# A minibinder against the strand edge and helix of FeoA

The binder covered an exposed strand edge and a neighboring helix on FeoA, an Fe2+ transport system protein from Armatimonadota. The fourth strand of the 65-residue minibinder paired with that edge, while its helix lay against the target's helix.

Target sequence: MQEEKIIETACPATEEVCSLCCLQQGRSGRVLSVSGPNRCRLMELGFTSGAEVKVARKAAFGGPIEIELRSYRLSLRREEAEGIRVGVDTTDTPS

Starting design: GRLIARERSGNYRIEVYRDKNDLEIYVYDDNGEPVDYYRLRPFDPNADFKKVAREFIKRIIRILQ

Structure prediction before any mutation:
Amino acid sequence: MQEEKIIETACPATEEVCSLCCLQQGRSGRVLSVSGPNRCRLMELGFTSGAEVKVARKAAFGGPIEIELRSYRLSLRREEAEGIRVGVDTTDTPS
Amino acid sequence: GRLIARERSGNYRIEVYRDKNDLEIYVYDDNGEPVDYYRLRPFDPNADFKKVAREFIKRIIRILQ
Repeated sequence: MQEEKIIETACPATEEVCSLCCLQQGRSGRVLSVSGPNRCRLMELGFTSGAEVKVARKAAFGGPIEIELRSYRLSLRREEAEGIRVGVDTTDTPS
Repeated sequence: GRLIARERSGNYRIEVYRDKNDLEIYVYDDNGEPVDYYRLRPFDPNADFKKVAREFIKRIIRILQ
């Protein structure tokens, strides 16, 4: 007996985009673009398209964000991080 | 912390100090005014911190150009 409305699963591949300053502590993302007055500085520090970044720590009350990038942890001010757009891969995260 | 690297680039002077496993990088203009600052911690605590500092100075020099 078969009901097979076929099982065509469309598992939407989605990537949520947010500013690095809004990414939760402990989360990782992939840099999509960098904008704003700090663009060149940030790109030279390694925030380039495709770079993996992780928010290691966010200080309270709008304090600095510690970012793991390449082989070190770097401290950024929130206003610097605002200009870094990151993609967060939701298809690889368990729900 | 202890000064472990120093470089001049045009109108800027870059100094790197080691504080335990952190590197603090200060950038001064030719008037001696602090114009930039970085703090980073290499993942490998056994890294050659002088070498890391010199590589980071190269990035800063590119930023200042």

All structures and binding effects here were predicted by a model, and experiments might show something different. Each trial was made from and compared with the reference, the best design up to that point.

## The binder's helix and pairing strand

Trial 1 combined Phe56Leu and Arg59Gln in the binder's helix, where Phe56 had rested on target Leu45 and Arg59 had sat near the like charge of target Arg70. The variant ranked worse and could not be placed reliably on the target. Any relief of repulsion may have been outweighed by the loss of aromatic packing.

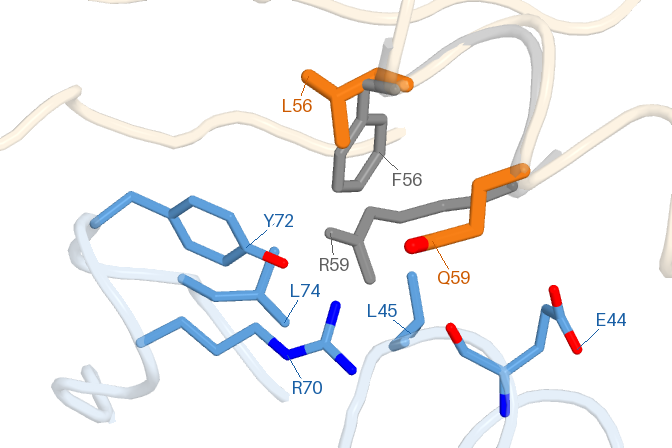
Phe56Leu and Arg59Gln overlaid on the reference pose near target Leu45 and Arg70, with old side chains gray, new ones orange and target residues blue. Here and below, any dashes link polar atoms that lie close in one sampled model; the discussion ignores those that don't recur across predictions.

Trial 2 made Arg39Leu in the pairing strand, at a residue whose backbone hydrogen-bonded to that of target Ser75. Predicted binding was essentially unchanged, and the mutation was not kept. Leucine preserved the bond and leaned against Ser75, and binder Tyr37 gained a backbone hydrogen bond to target Arg41, but these additions brought no clear benefit.

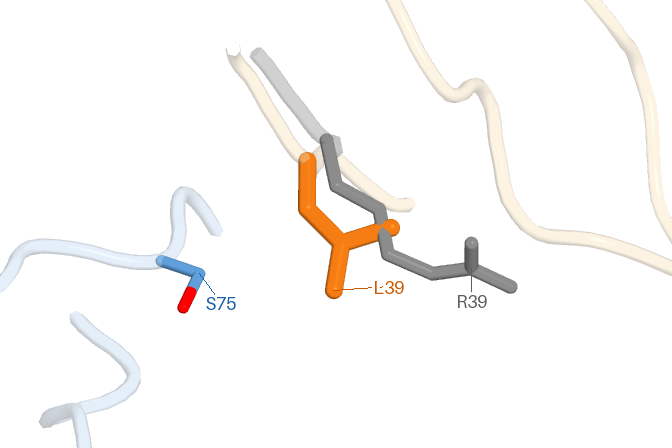
Arg39Leu beside target Ser75.

Trial 3 paired Pro42Tyr with Phe43Asp. At the strand's end, Pro42 had grazed target Ser71 and Tyr72, while Phe43 in the following loop had contacted both, along with Glu68 and Arg73. The calculation disfavored the pair and gave no dependable binding geometry. Aspartate may have been repelled by target Glu68, or losing proline may have loosened the loop.

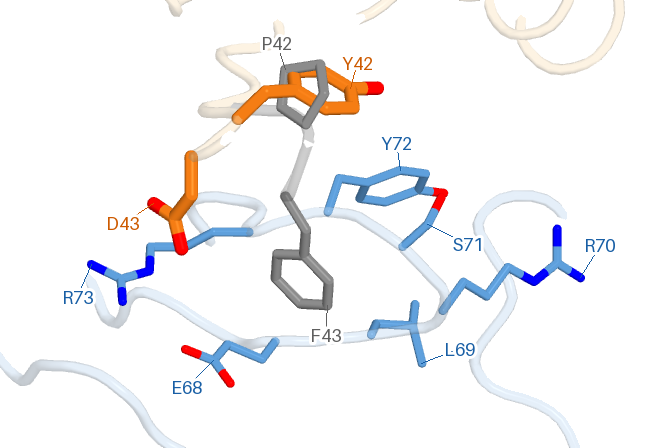
Pro42Tyr and Phe43Asp overlaid on the reference pose, along target Glu68 through Arg73.

Trial 4 introduced Asp36Ala and Arg59Gly. Asp36, on the pairing strand, had formed a salt bridge with target Arg41, and Arg59 had lain near target Arg70. Predicted binding was weaker, and the binder's position was uncertain. Alanine cannot form that bridge and glycine tends to destabilize helices, so either could have contributed.

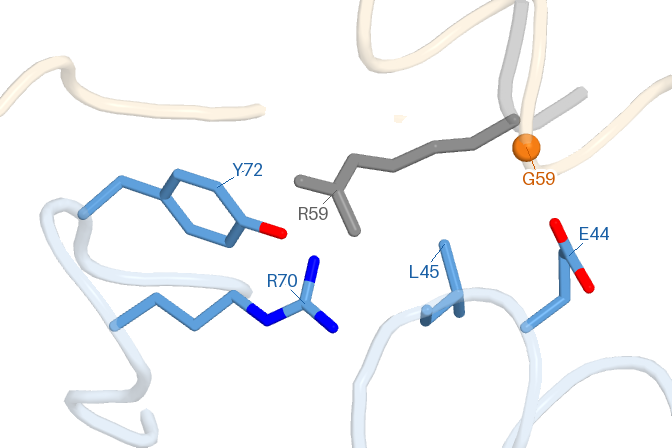
Arg59Gly overlaid on the reference pose near target Glu44, Leu45, Arg70 and Tyr72.

In trial 5, Arg39Thr changed the backbone partner of target Ser75. It ranked worse, with no trustworthy model of the complex. Threonine usually suits strands and leucine had been tolerated here, so the contacts offered no clear explanation.

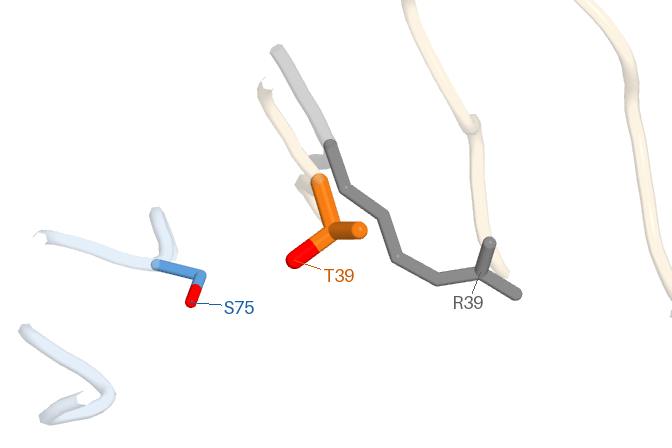
Arg39Thr next to target Ser75.

Trial 6 combined Asp36Pro, at the salt bridge to target Arg41, with Ile63Lys, at a helix residue that had nestled against target Arg41, Glu44 and Leu45. The pair was predicted to weaken binding, and its contacts could not be assigned. Proline probably disturbed the strand as well as removing the bridge, and lysine may have been repelled by target Arg41.

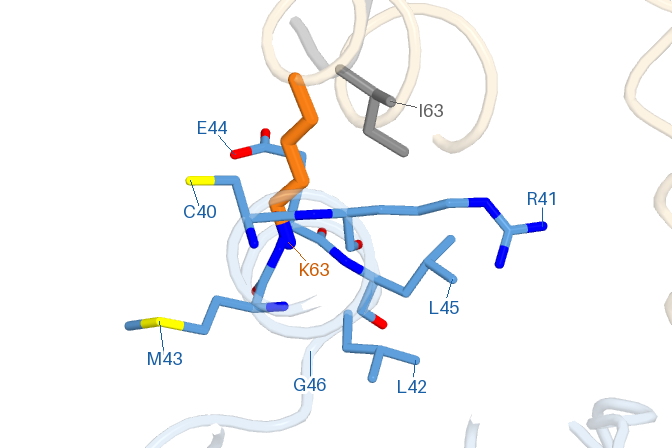
Ile63Lys overlaid on the reference pose, facing target Arg41, Glu44 and Leu45.

Trial 7 made Arg41Val and Arg62Leu. The binder's own Arg41 had paired backbones with target Arg73, and its Arg62 had formed a salt bridge with target Glu44. The variant was disfavored, and no convincing arrangement emerged. Loss of the bridge was a plausible cause, although neither mutation was tested alone.

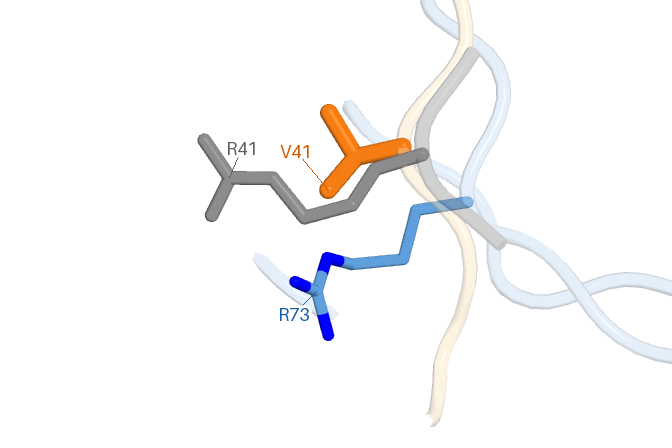
Binder mutation Arg41Val opposite target Arg73.

Trial 8 joined Tyr37Ile, at a strand residue that had only brushed target Arg41, to Arg59Trp near target Arg70. Predicted binding was weaker, with the docking left unresolved. The bulky tryptophan may have fitted poorly, or the strand may have depended on its tyrosine.

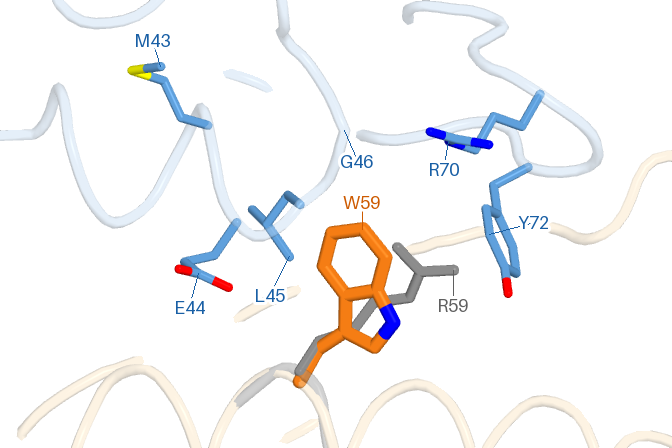
Arg59Trp among target Glu44, Leu45, Arg70 and Tyr72.

Trial 9 applied Phe56Tyr and Arg59Glu to the helix residues facing target Leu45 and Arg70, respectively. It ranked worse and yielded no reliable complex, leaving the starting design as the reference. Glutamate could in principle attract Arg70, but burying a tyrosine hydroxyl against leucine may have been costly, or Arg59 may have had a useful role.

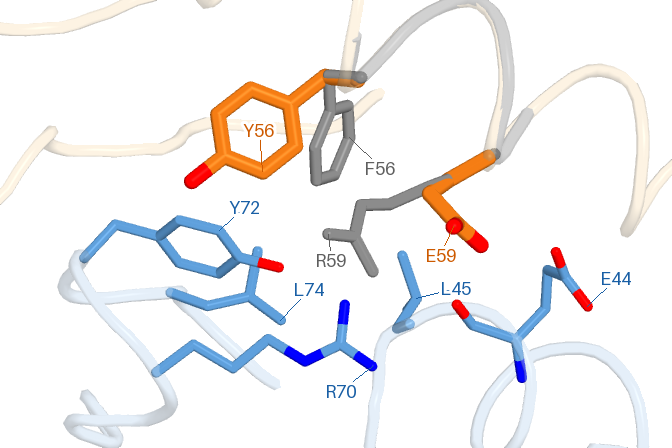
Phe56Tyr and Arg59Glu overlaid on the reference pose near target Leu45, Arg70 and Leu74.

## Side chains along the strand and its loop

Trial 10 combined Tyr38Phe and Phe43Leu. Tyr38 had lain against target Arg41 and Leu45 and hydrogen-bonded to the arginine, while Phe43 had covered target Glu68 and Ser71 through Arg73. The pair ranked better and became the reference. Phe38 kept the packing without the hydrogen bond, Leu43 retained its predecessor's contacts, and binder Tyr37 gained a backbone hydrogen bond to target Arg41. The hydroxyl at position 38 and the ring at 43 thus seemed dispensable, though the gain could not be assigned to either mutation.

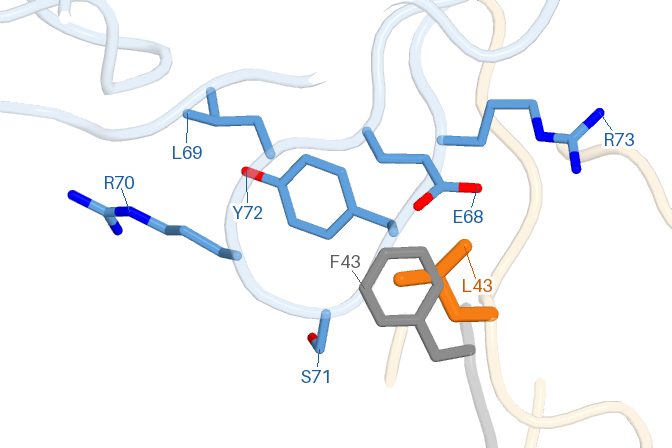
Phe43Leu against target Glu68, Ser71, Tyr72 and Arg73.

Trial 11 tested Asp36Ile alone, replacing the salt-bridge partner of target Arg41. Predicted binding was far weaker, and the binder had no well-defined placement. This pointed to the charge pair as an anchor, consistent with the earlier variants that put alanine or proline here.

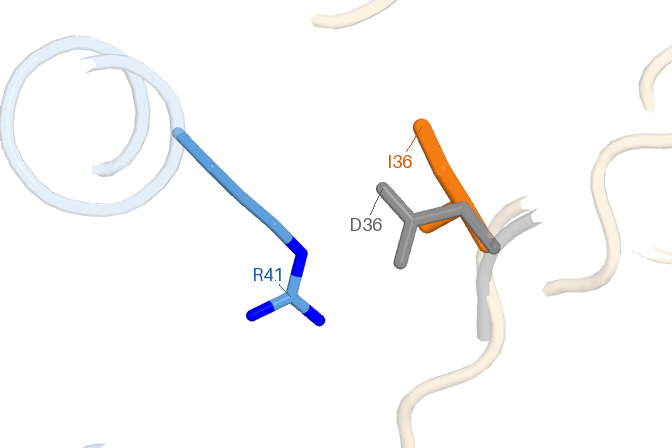
Asp36Ile overlaid on the reference pose beside target Arg41.

Trial 12 made Arg39Leu and Arg41Thr, at the backbone partners of target Ser75 and Arg73. In the reference, binder Arg41 had also held its positive charge close to that of Arg73. The calculation favored the pair, and both mutations were carried forward. The backbone bonds persisted, with Leu39 now resting on Ser75 and Thr41 on Arg73. Since Arg39Leu had been neutral in the starting design, relief of repulsion by threonine was a reasonable inference, although the background differed and the two may have acted together.

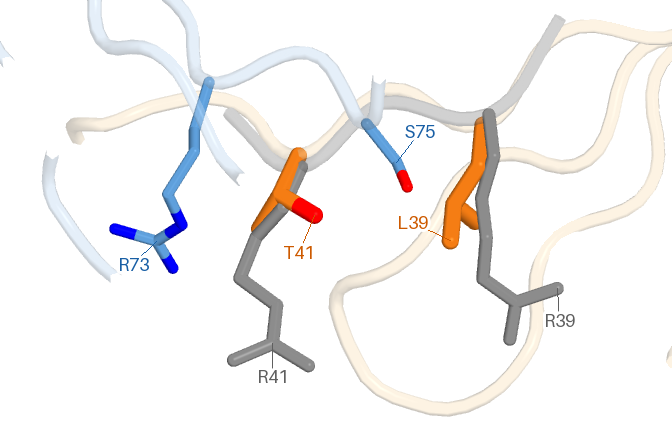
Arg39Leu and Arg41Thr across from target Ser75 and Arg73.

In trial 13, Leu40Val shortened a strand side chain that had contacted target Tyr72 and Leu74. It was predicted to strengthen binding greatly, and the variant became the reference. Valine touched the same residues, while the hydrogen bond from binder Arg59 moved from the backbone of target Glu44 to that of Leu45. A smaller, β-branched residue may have steadied the strand and let the binder's helix settle more comfortably.

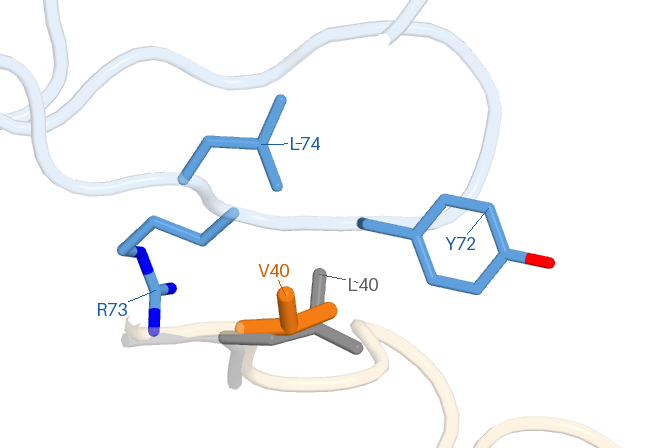
Leu40Val alongside target Tyr72, Arg73 and Leu74.

## Facing the target's helix and strand edge

Trial 14 made Ile63Thr, where isoleucine had met target Arg41 and Glu44 in the reference. The variant ranked worse. Threonine touched only Glu44, and binder Arg59 lost its hydrogen bond to the backbone of target Leu45. A larger nonpolar side chain probably held the helices together better, which also fitted the earlier lysine variant.

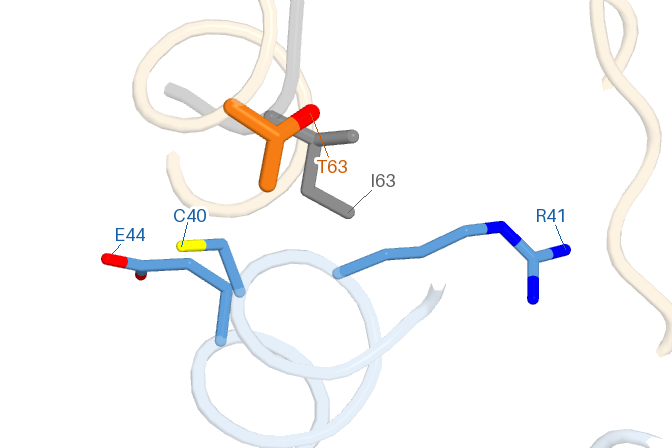
Ile63Thr near target Cys40, Arg41 and Glu44.

Trial 15 introduced Phe38Glu, replacing the ring that had lain across target Arg41 and Leu45. The calculation strongly disfavored it. Glutamate formed a salt bridge with that arginine but gave up the packing against both residues. Nonpolar coverage, which tyrosine and phenylalanine both supplied, appeared to matter more here than another charge pair.

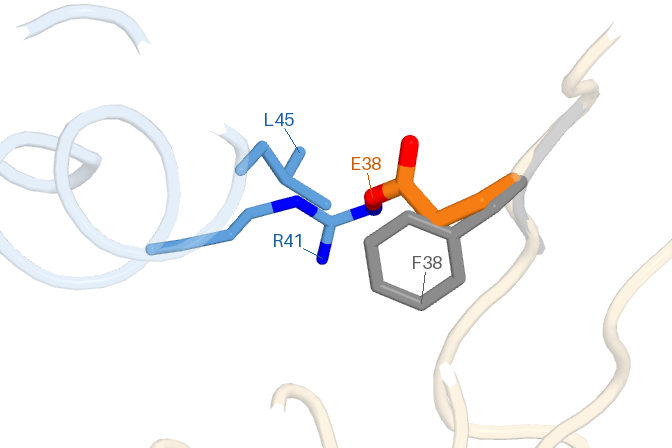
Phe38Glu facing target Arg41 and Leu45.

Trial 16 combined Asp22Ala, at a third-strand residue without persistent target contact, and Thr41Arg, where threonine had rested on target Arg73. Predicted binding was weaker, so neither was kept. Ala22 made no lasting contact either, while binder Arg41 retained the backbone bond but lost the packing on Arg73. This supported a preference for threonine, although an effect of Ala22 on the fold could not be excluded.

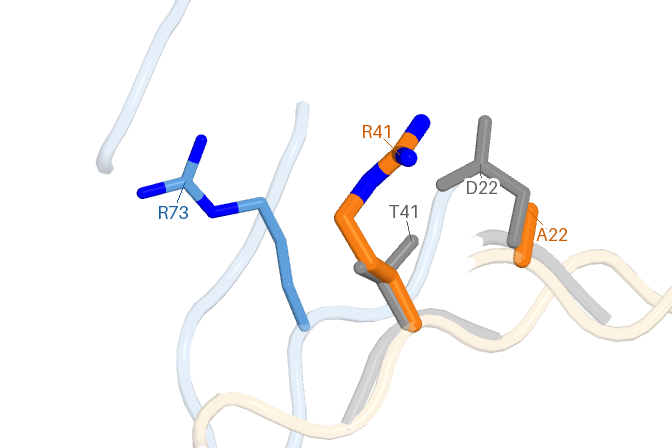
The Asp22Ala and Thr41Arg variant, with target Arg73.

## The interface as a whole

The best design came from trial 13 and ranked far better than the start, with a confidently predicted interface. It carried Tyr38Phe, Arg39Leu, Leu40Val, Arg41Thr and Phe43Leu.

Final design: GRLIARERSGNYRIEVYRDKNDLEIYVYDDNGEPVDYFLVTPLDPNADFKKVAREFIKRIIRILQ

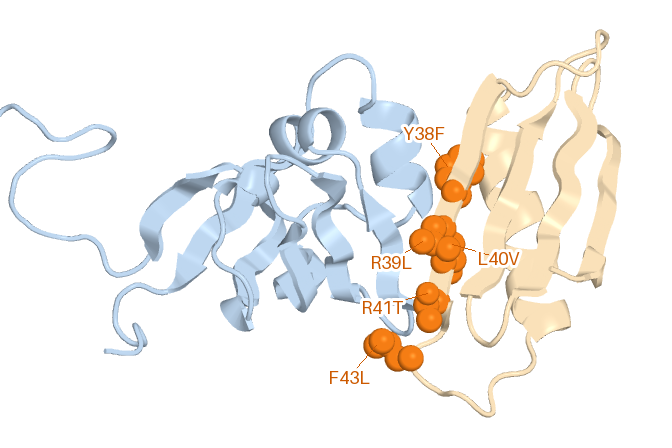
The final complex, with the target pale blue, the binder pale orange and side chains that differ from the start as orange spheres.

Along the target's strand edge, the predictions favored backbone pairing from binder positions 39, 41 and 43 to target Ser75, Arg73 and Ser71. The clearest side-chain gain came from a compact valine at 40, against target Tyr72 and Leu74. Uncharged threonine appeared to suit position 41, and leucine was accommodated at 39 and 43.

Against the target's helix, they favored aspartate at 36 to pair with target Arg41, an aromatic ring at 38 over target Arg41 and Leu45, and nonpolar isoleucine at 63. The best design also retained Phe56 against target Leu45, Tyr72 and Leu74, Arg59 bonded to the Leu45 backbone, and Arg62 against target Glu44, though these were only ever mutated alongside other positions. The predictions argued against removing the acid at 36, putting a charge at 38, or using threonine at 39 or 63.